The starting design is a 120-residue nanobody modelled against a largely helical surface of its target, a solute-binding protein family 3/N-terminal domain-containing protein from Alphaproteobacteria.

Target sequence: MALAPARADDSFKRVIDQKTLTIGVALNPPWILKNADGKFAGYDIDLTSAMASDLGVDLKVVEVPWNDLKPRLLKGDFDLIASGYASTPERARDVVFSNPTGTADIRMVAATAGLGKKPGKVLKAPGYKIAVLSNSTDEAAAREAFPKATIMTFDSTAGVLAAVIGGDAQAMVATSPTPQMAARLYDAKLRMIGGPLLRTPEAFAMRPDDIRLIQYVNNWIVARTVDGTIPGFRRYWFDGFKWMSRLDNASKPEAAKPKQ

Starting nanobody: DVQLVESGGGLVQPGGSLRLSCAASGFTVSSAIMGWFRQAPGKEREFIGSIDGKDGDTFYAVSEKGRFTISRDNSKNTLYLQMNSLRPEDTAVYYCAALLIEPGEFVSYWGQGTLVTVSS

Here is the predicted structure of the unmutated complex.
Amino acid sequence: MALAPARADDSFKRVIDQKTLTIGVALNPPWILKNADGKFAGYDIDLTSAMASDLGVDLKVVEVPWNDLKPRLLKGDFDLIASGYASTPERARDVVFSNPTGTADIRMVAATAGLGKKPGKVLKAPGYKIAVLSNSTDEAAAREAFPKATIMTFDSTAGVLAAVIGGDAQAMVATSPTPQMAARLYDAKLRMIGGPLLRTPEAFAMRPDDIRLIQYVNNWIVARTVDGTIPGFRRYWFDGFKWMSRLDNASKPEAAKPKQ
Amino acid sequence: DVQLVESGGGLVQPGGSLRLSCAASGFTVSSAIMGWFRQAPGKEREFIGSIDGKDGDTFYAVSEKGRFTISRDNSKNTLYLQMNSLRPEDTAVYYCAALLIEPGEFVSYWGQGTLVTVSS
Repeated sequence: MALAPARADDSFKRVIDQKTLTIGVALNPPWILKNADGKFAGYDIDLTSAMASDLGVDLKVVEVPWNDLKPRLLKGDFDLIASGYASTPERARDVVFSNPTGTADIRMVAATAGLGKKPGKVLKAPGYKIAVLSNSTDEAAAREAFPKATIMTFDSTAGVLAAVIGGDAQAMVATSPTPQMAARLYDAKLRMIGGPLLRTPEAFAMRPDDIRLIQYVNNWIVARTVDGTIPGFRRYWFDGFKWMSRLDNASKPEAAKPKQ
Repeated sequence: DVQLVESGGGLVQPGGSLRLSCAASGFTVSSAIMGWFRQAPGKEREFIGSIDGKDGDTFYAVSEKGRFTISRDNSKNTLYLQMNSLRPEDTAVYYCAALLIEPGEFVSYWGQGTLVTVSS
């Protein structure tokens, strides 16, 4: 091993030599979710598993809080971020994004109480609380659209959902399909407000000096988009809630009981 | 407690029809996204379709091509799967599922399944 940090070494060579592609993730259904046995699933898991298989290597998943994704990538803890991570010019100052793996709308959901038929005045009032994922396109969109609101930031999608459902925040701004699902499932308390605030691409993020890895990933995305592989995974995860079968839940008591 | 109980499975001849029911308790079907899945012997669990319990909007897997119809009766808190033109490859255990949201997470609940056998 070189005595100095391997900043000049391309992670692609290390992935091949060590037979392991390592990804950094934060829970973000349907891109990333976790089963009862600790195994990960999601759109980005299917993509990166297929990529690892095409490379002839194993996939290793490192779970971190959302706010740790970028600093841990730059530190070298994983080869790429794969977590429904929006490609933005601001993030691109520090990381390199692959070609897009998809696009999604950023939408708002608000507590029904106190809004009435024309919520615009309420939403623009000082002190209105909007929950967002920290250091995200959701946060940027919310701050631009609602400059007088109090923006509450969270390091997980779970925290954003808990805040708005539990009433700590009066609204959330989040990436589809999360706001639609929340409004639908809590339709007595929450409703969708307005149209898309922003439409963003999602992509894998990599370190700037990993030139060979970046080129491989981009070529892989093009090839697997043209041959239908990526569109097939996209349909599974984003159409019709097929991924319900991949969630851990307490409604399977016989399967969850310890064996005697 | 959330509970889903499937019924209506059984033996049916090829080309026949069968209607499955899923009785829900512990939540209202109108507040959930409901789905039907199946698992044939030796195969992975397969998505059939889903229904928005509030407005009845449905989404089906491409492979079903109009043979299966999902519906619900919110007054009976029950989900249905109408299966027509059945084939031997439709033999499977059929499961209903509900997607709910609990504070901080999306949660699915599953029934125990009902066996459908299509054979001559």

The nanobody's CDR3 lays L99, I101 and F106 on a nonpolar patch that includes target L161, I165, L185 and F241, while its S108 hydrogen-bonds to target M244 and N249. CDR1 and CDR2 gather around target R184 and D187, and framework residues F37, F47 and W110 cover the target helix from K242 to S245. These structures and the binding effects that follow, however plausible, are predictions and have not been measured.

The first mutant, D52Y in CDR2, is predicted to strengthen binding. The aspartate formed a salt bridge with target R184, whereas the tyrosine lies against that arginine and also reaches target F241. Nearby, CDR1 loses its backbone hydrogen bonds to R184, binder I33 meets target L185, and binder K54 trades its salt bridge with target D187 for a backbone hydrogen bond. Broader packing appears to outweigh the lost polar contacts, and this mutant becomes the working design.

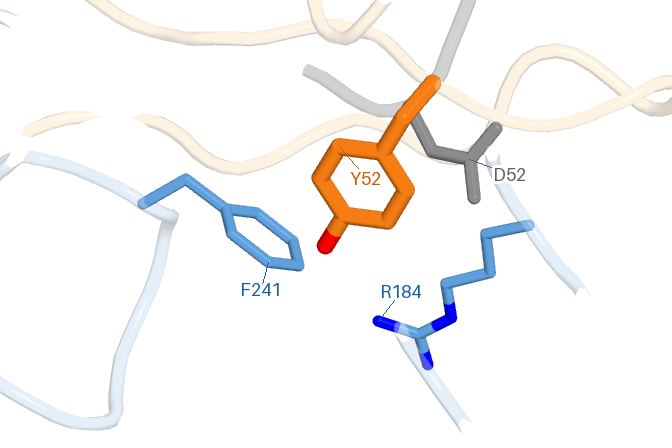
D52Y beside target R184 and F241, with the old side chain gray, the new one orange and target residues blue. Here and below, any dashes link polar atoms that lie close in one sampled model; the description keeps to bonds found in a majority of the models.

With I101P in CDR3, predicted affinity decreases sharply. The isoleucine sat among target I165, L185 and Y186, with a backbone hydrogen bond to Y186. Proline has less reach, lacks an amide hydrogen and constrains the loop, any of which could matter, but the mutant cannot be placed reliably on the target. I101 stays.

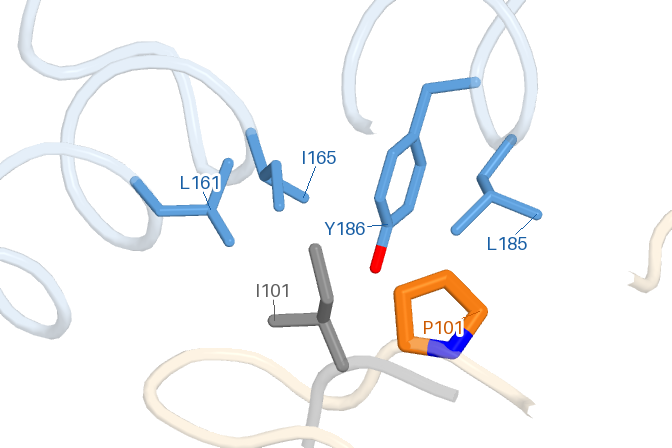
I101P with target L161, I165, L185 and Y186.

Pairing K54S in CDR2 with P103K in CDR3 brings a large predicted gain. Serine keeps the backbone hydrogen bond to target D187 and adds one through its hydroxyl, a good partner for a carboxylate. Binder K103 only grazes target A158 and A162, where proline had no lasting contact, and binder E105 settles against A158. The new bond is an attractive explanation, though neither change is tested alone. Both join the working design.

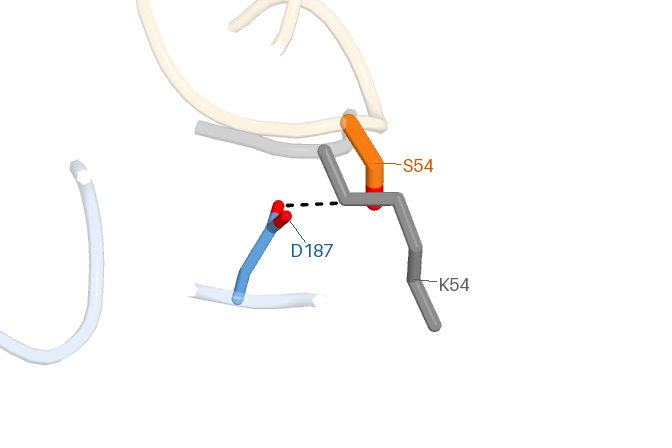
K54S beside target D187.

Y52F together with S108I is computed to be unfavorable. Phenylalanine preserves the tyrosine's contacts with target R184 and F241. Isoleucine, in CDR3, reaches target L247 but cannot make serine's side-chain hydrogen bonds to target N249 and the M244 backbone. Those bonds seem the likelier cost, and neither change is kept.

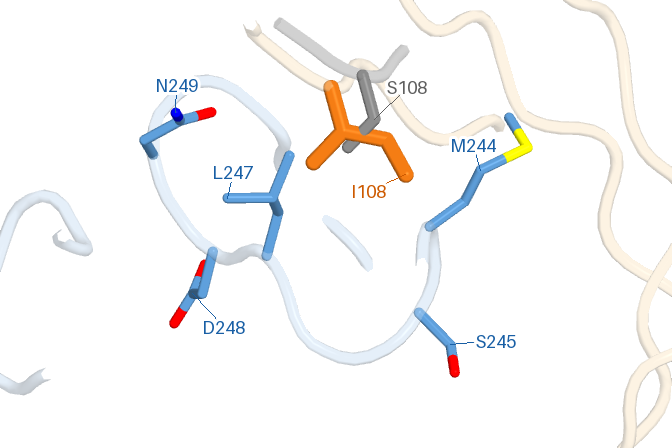
S108I among target M244, S245, L247, D248 and N249.

Combining F106L with S108I is predicted to weaken binding greatly. The phenylalanine spanned target P29, L161, M181 and W243, and the smaller leucine no longer reaches L161. The serine's side-chain bonds are also gone, and the nanobody shifts on the target. Either change may contribute, and the pair is set aside.

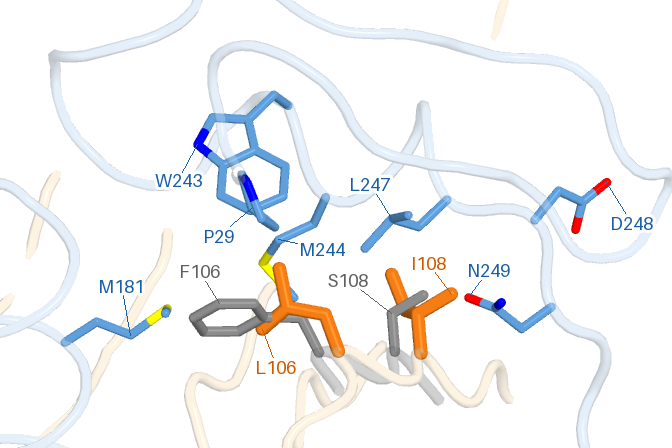
F106L and S108I with target P29, M181, W243, M244, L247 and N249.

E105R in CDR3 leaves predicted affinity essentially unchanged. Arginine rests on target A158 as glutamate did, suggesting that this contact is indifferent to the sign of the charge. The working design retains E105.

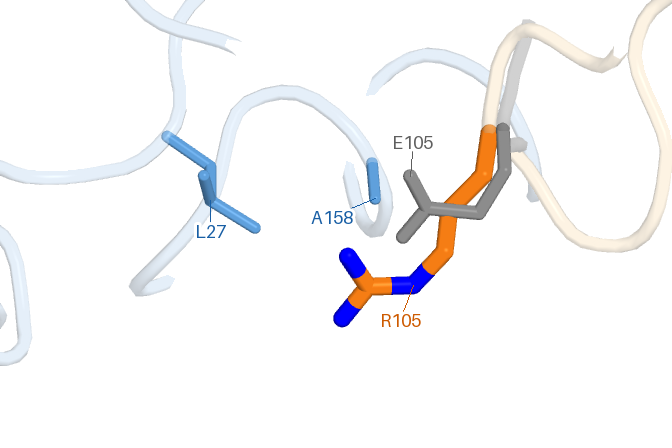
E105R near target L27 and A158.

A large predicted loss follows from V107T with S108I. Binder position 107 only skims the target, whether valine or threonine. Position 108 loses its backbone hydrogen bond to target N249 as well as its side-chain bonds, which plausibly loosens this end of CDR3. Both changes are dropped.

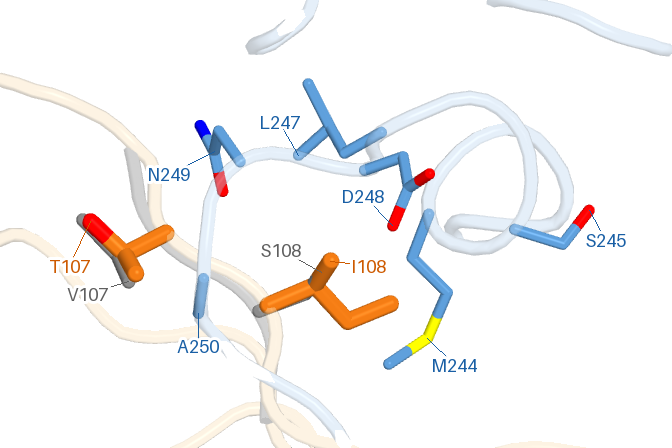
V107T and S108I with target M244, S245, L247, D248, N249 and A250.

S108I alone is predicted to diminish binding severely. Isoleucine lies against target M244 and L247 and keeps the backbone bond to N249, but the hydroxyl's bonds disappear. Binder L99, F106 and W110 also lose touch with target F241, L161 and M244, respectively. A small polar residue here seems to hold the surrounding nonpolar side chains in place, and S108 stays. This change could account for the losses in the paired mutants, although the contacts do not clearly explain why the one with Y52F suffers less.

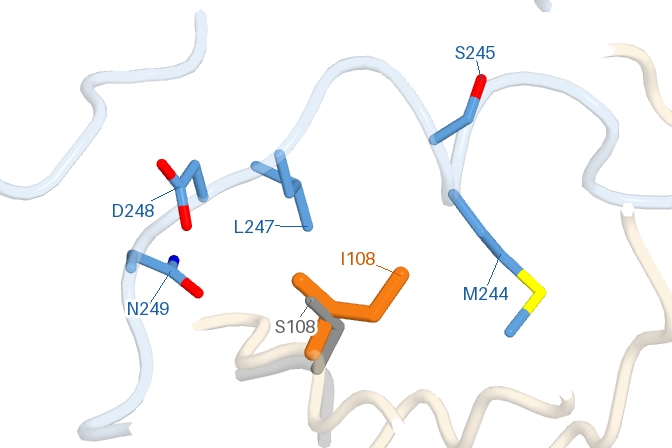
S108I beside target M244, S245, L247, D248 and N249.

F59Y in CDR2 with L100Q in CDR3 is computed to be about neutral. Either ring covers target D239 and G240, and the added hydroxyl finds no partner. Binder position 100 remains at the fringe of target L185. Binder S108 loses its backbone bond to target N249, and binder E105 its contact with target A158, at no evident net cost. The working design is unaltered.

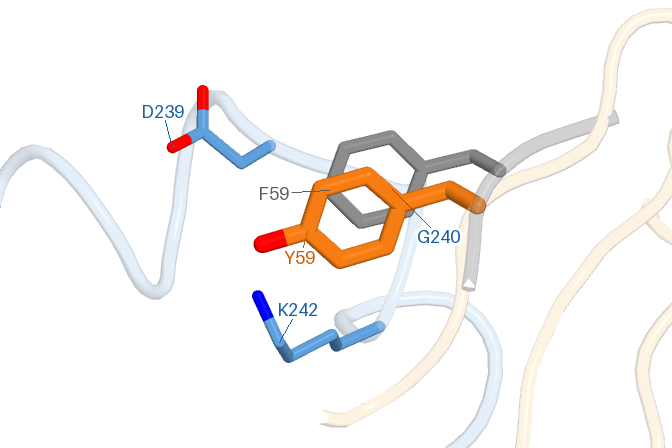
F59Y with target D239, G240 and K242.

Predicted affinity decreases steeply for F106Y with S108M. Tyrosine holds on to target P29, M181 and W243 and gains a backbone bond to N249, but leaves L161. Methionine, like isoleucine, offers packing in place of serine's side-chain bonds, which again suggests that nonpolar bulk is a poor substitute there. The mutant is discarded.

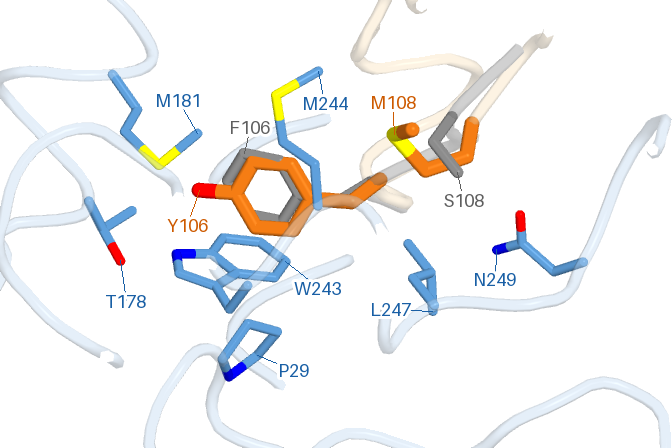
F106Y and S108M among target P29, T178, M181, W243, M244, L247 and N249.

G35W in CDR1 with S108A gives a heavy predicted loss, and no dependable bound structure emerges. The glycine lay just within reach of target M244, so tryptophan may crowd that helix, while alanine removes the serine hydroxyl. The effects cannot be separated, and neither change is adopted.

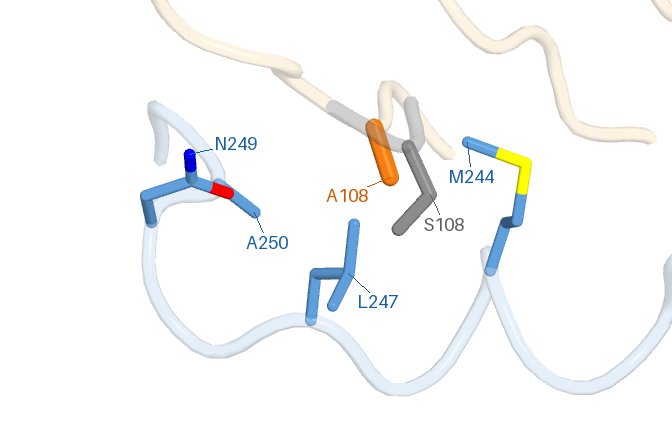
S108A with target M244, L247, N249 and A250.

The CDR3 pair L99W and S108R is computed to be strongly unfavorable. The leucine nestled among target F241, W243 and M244, and the serine bonded to the M244 backbone. Much larger side chains may not fit there, though the mutant's placement is too uncertain to show this. L99 and S108 remain.

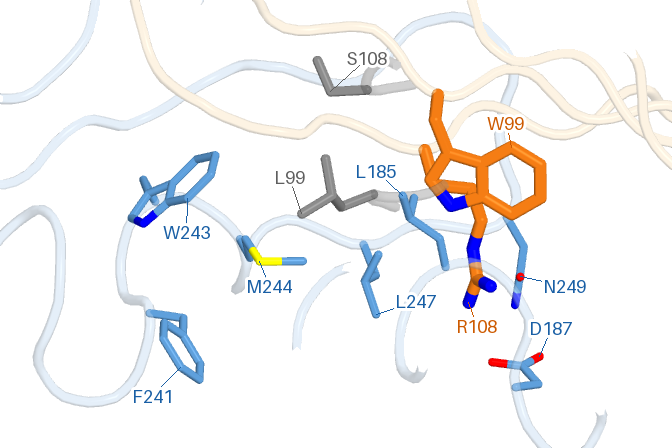
L99W and S108R with target L185, D187, F241, W243, M244, L247 and N249.

L100F with I101V is predicted to weaken binding. Phenylalanine merely brushes target L185, as leucine did. Valine keeps the backbone bond to target Y186 but, one carbon shorter, falls away from target L161 and L185. An underfilled patch is the probable cause, and the pair is not carried forward.

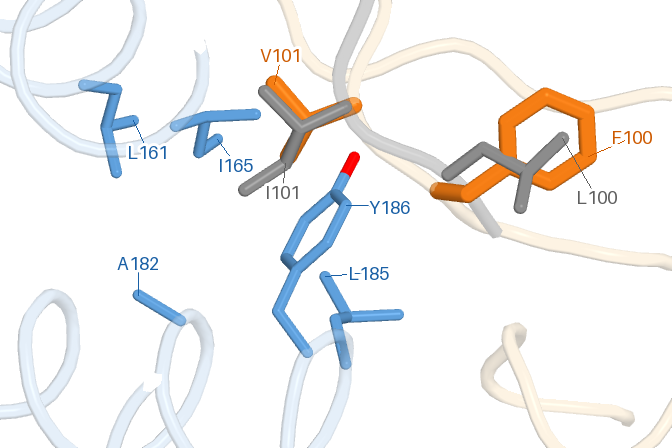
L100F and I101V beside target L161, I165, A182, L185 and Y186.

With L100R and E105Q, predicted affinity increases. The contacts do not explain why: arginine makes only glancing contact with target L185, and glutamine touches target A158 less than glutamate did. Replacing a peripheral leucine or making the loop more positive might help. Both changes enter the working design.

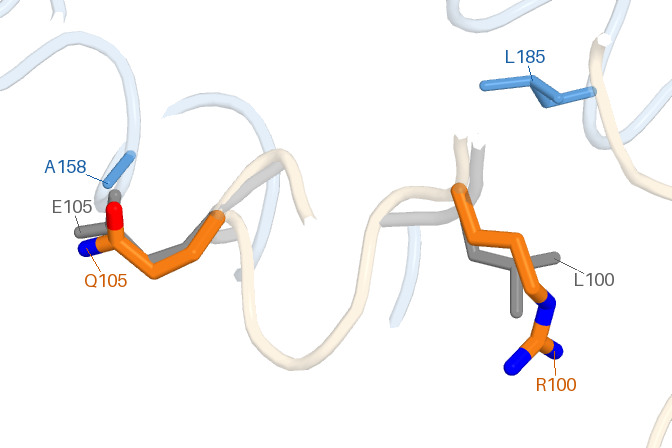
L100R and E105Q near target A158 and L185.

G53D in CDR2 with A97L at the base of CDR3 produces a predicted loss. Both new side chains add contact, aspartate with target R184 and leucine with target M244 and S245. However, the aspartate forms no salt bridge, and binder S108 no longer rests against M244. Leucine may crowd the serine, or CDR2 may need glycine's flexibility. Neither change is retained.

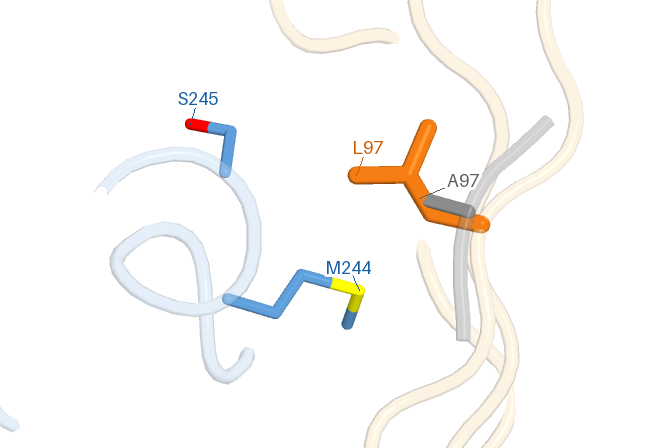
A97L beside target M244 and S245.

S31T in CDR1 with L99D is predicted to diminish binding drastically, leaving the bound arrangement unresolved. The serine was marginal to target L185, whereas the leucine sat against target F241, W243 and M244. Placing a carboxylate in that nonpolar cluster is the likelier penalty, and the working design stands.

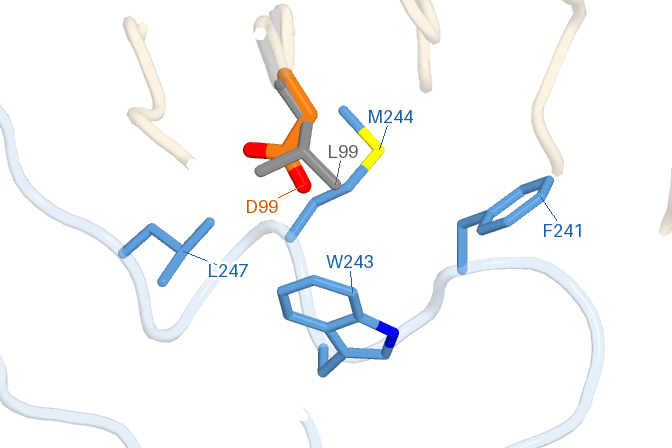
L99D with target F241, W243, M244 and L247.

The best design of the series carries D52Y, K54S, L100R, P103K and E105Q, which together give a large predicted gain over the start and a confidently modelled interface.

Final nanobody: DVQLVESGGGLVQPGGSLRLSCAASGFTVSSAIMGWFRQAPGKEREFIGSIYGSDGDTFYAVSEKGRFTISRDNSKNTLYLQMNSLRPEDTAVYYCAALRIEKGQFVSYWGQGTLVTVSS

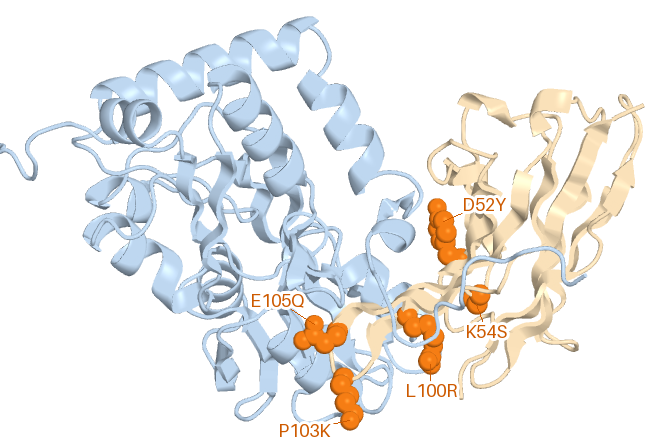
The final complex, with the target pale blue, the nanobody pale orange and side chains that differ from the start as orange spheres.

Against this target, the predictions favor a nonpolar CDR3 core of well-matched size: binder L99 against target F241, W243 and M244, binder I101 across target L161, I165 and L185, and binder F106 among target P29, L161, M181 and W243. In CDR2 they favor tyrosine over aspartate at position 52, beside target R184 and F241. The binder's aromatic F37, F47, F59 and W110 line the target from D239 to S245, though only F59 is varied here.

Small hydroxyl groups supply key hydrogen bonds. The clearest is binder S108, bonded to target N249 and the M244 backbone. Binder S54, bonded to target D187, is favored in company with K103. Peripheral binder positions 100, 103 and 105 accept polar or positive side chains. The predictions argue against isoleucine at 108 and proline at 101 and, less certainly because the changes come in pairs, against other replacements for S108, a shorter residue at 101, charge or bulk at 99, and enlargement of the small residues at 35, 53 and 97.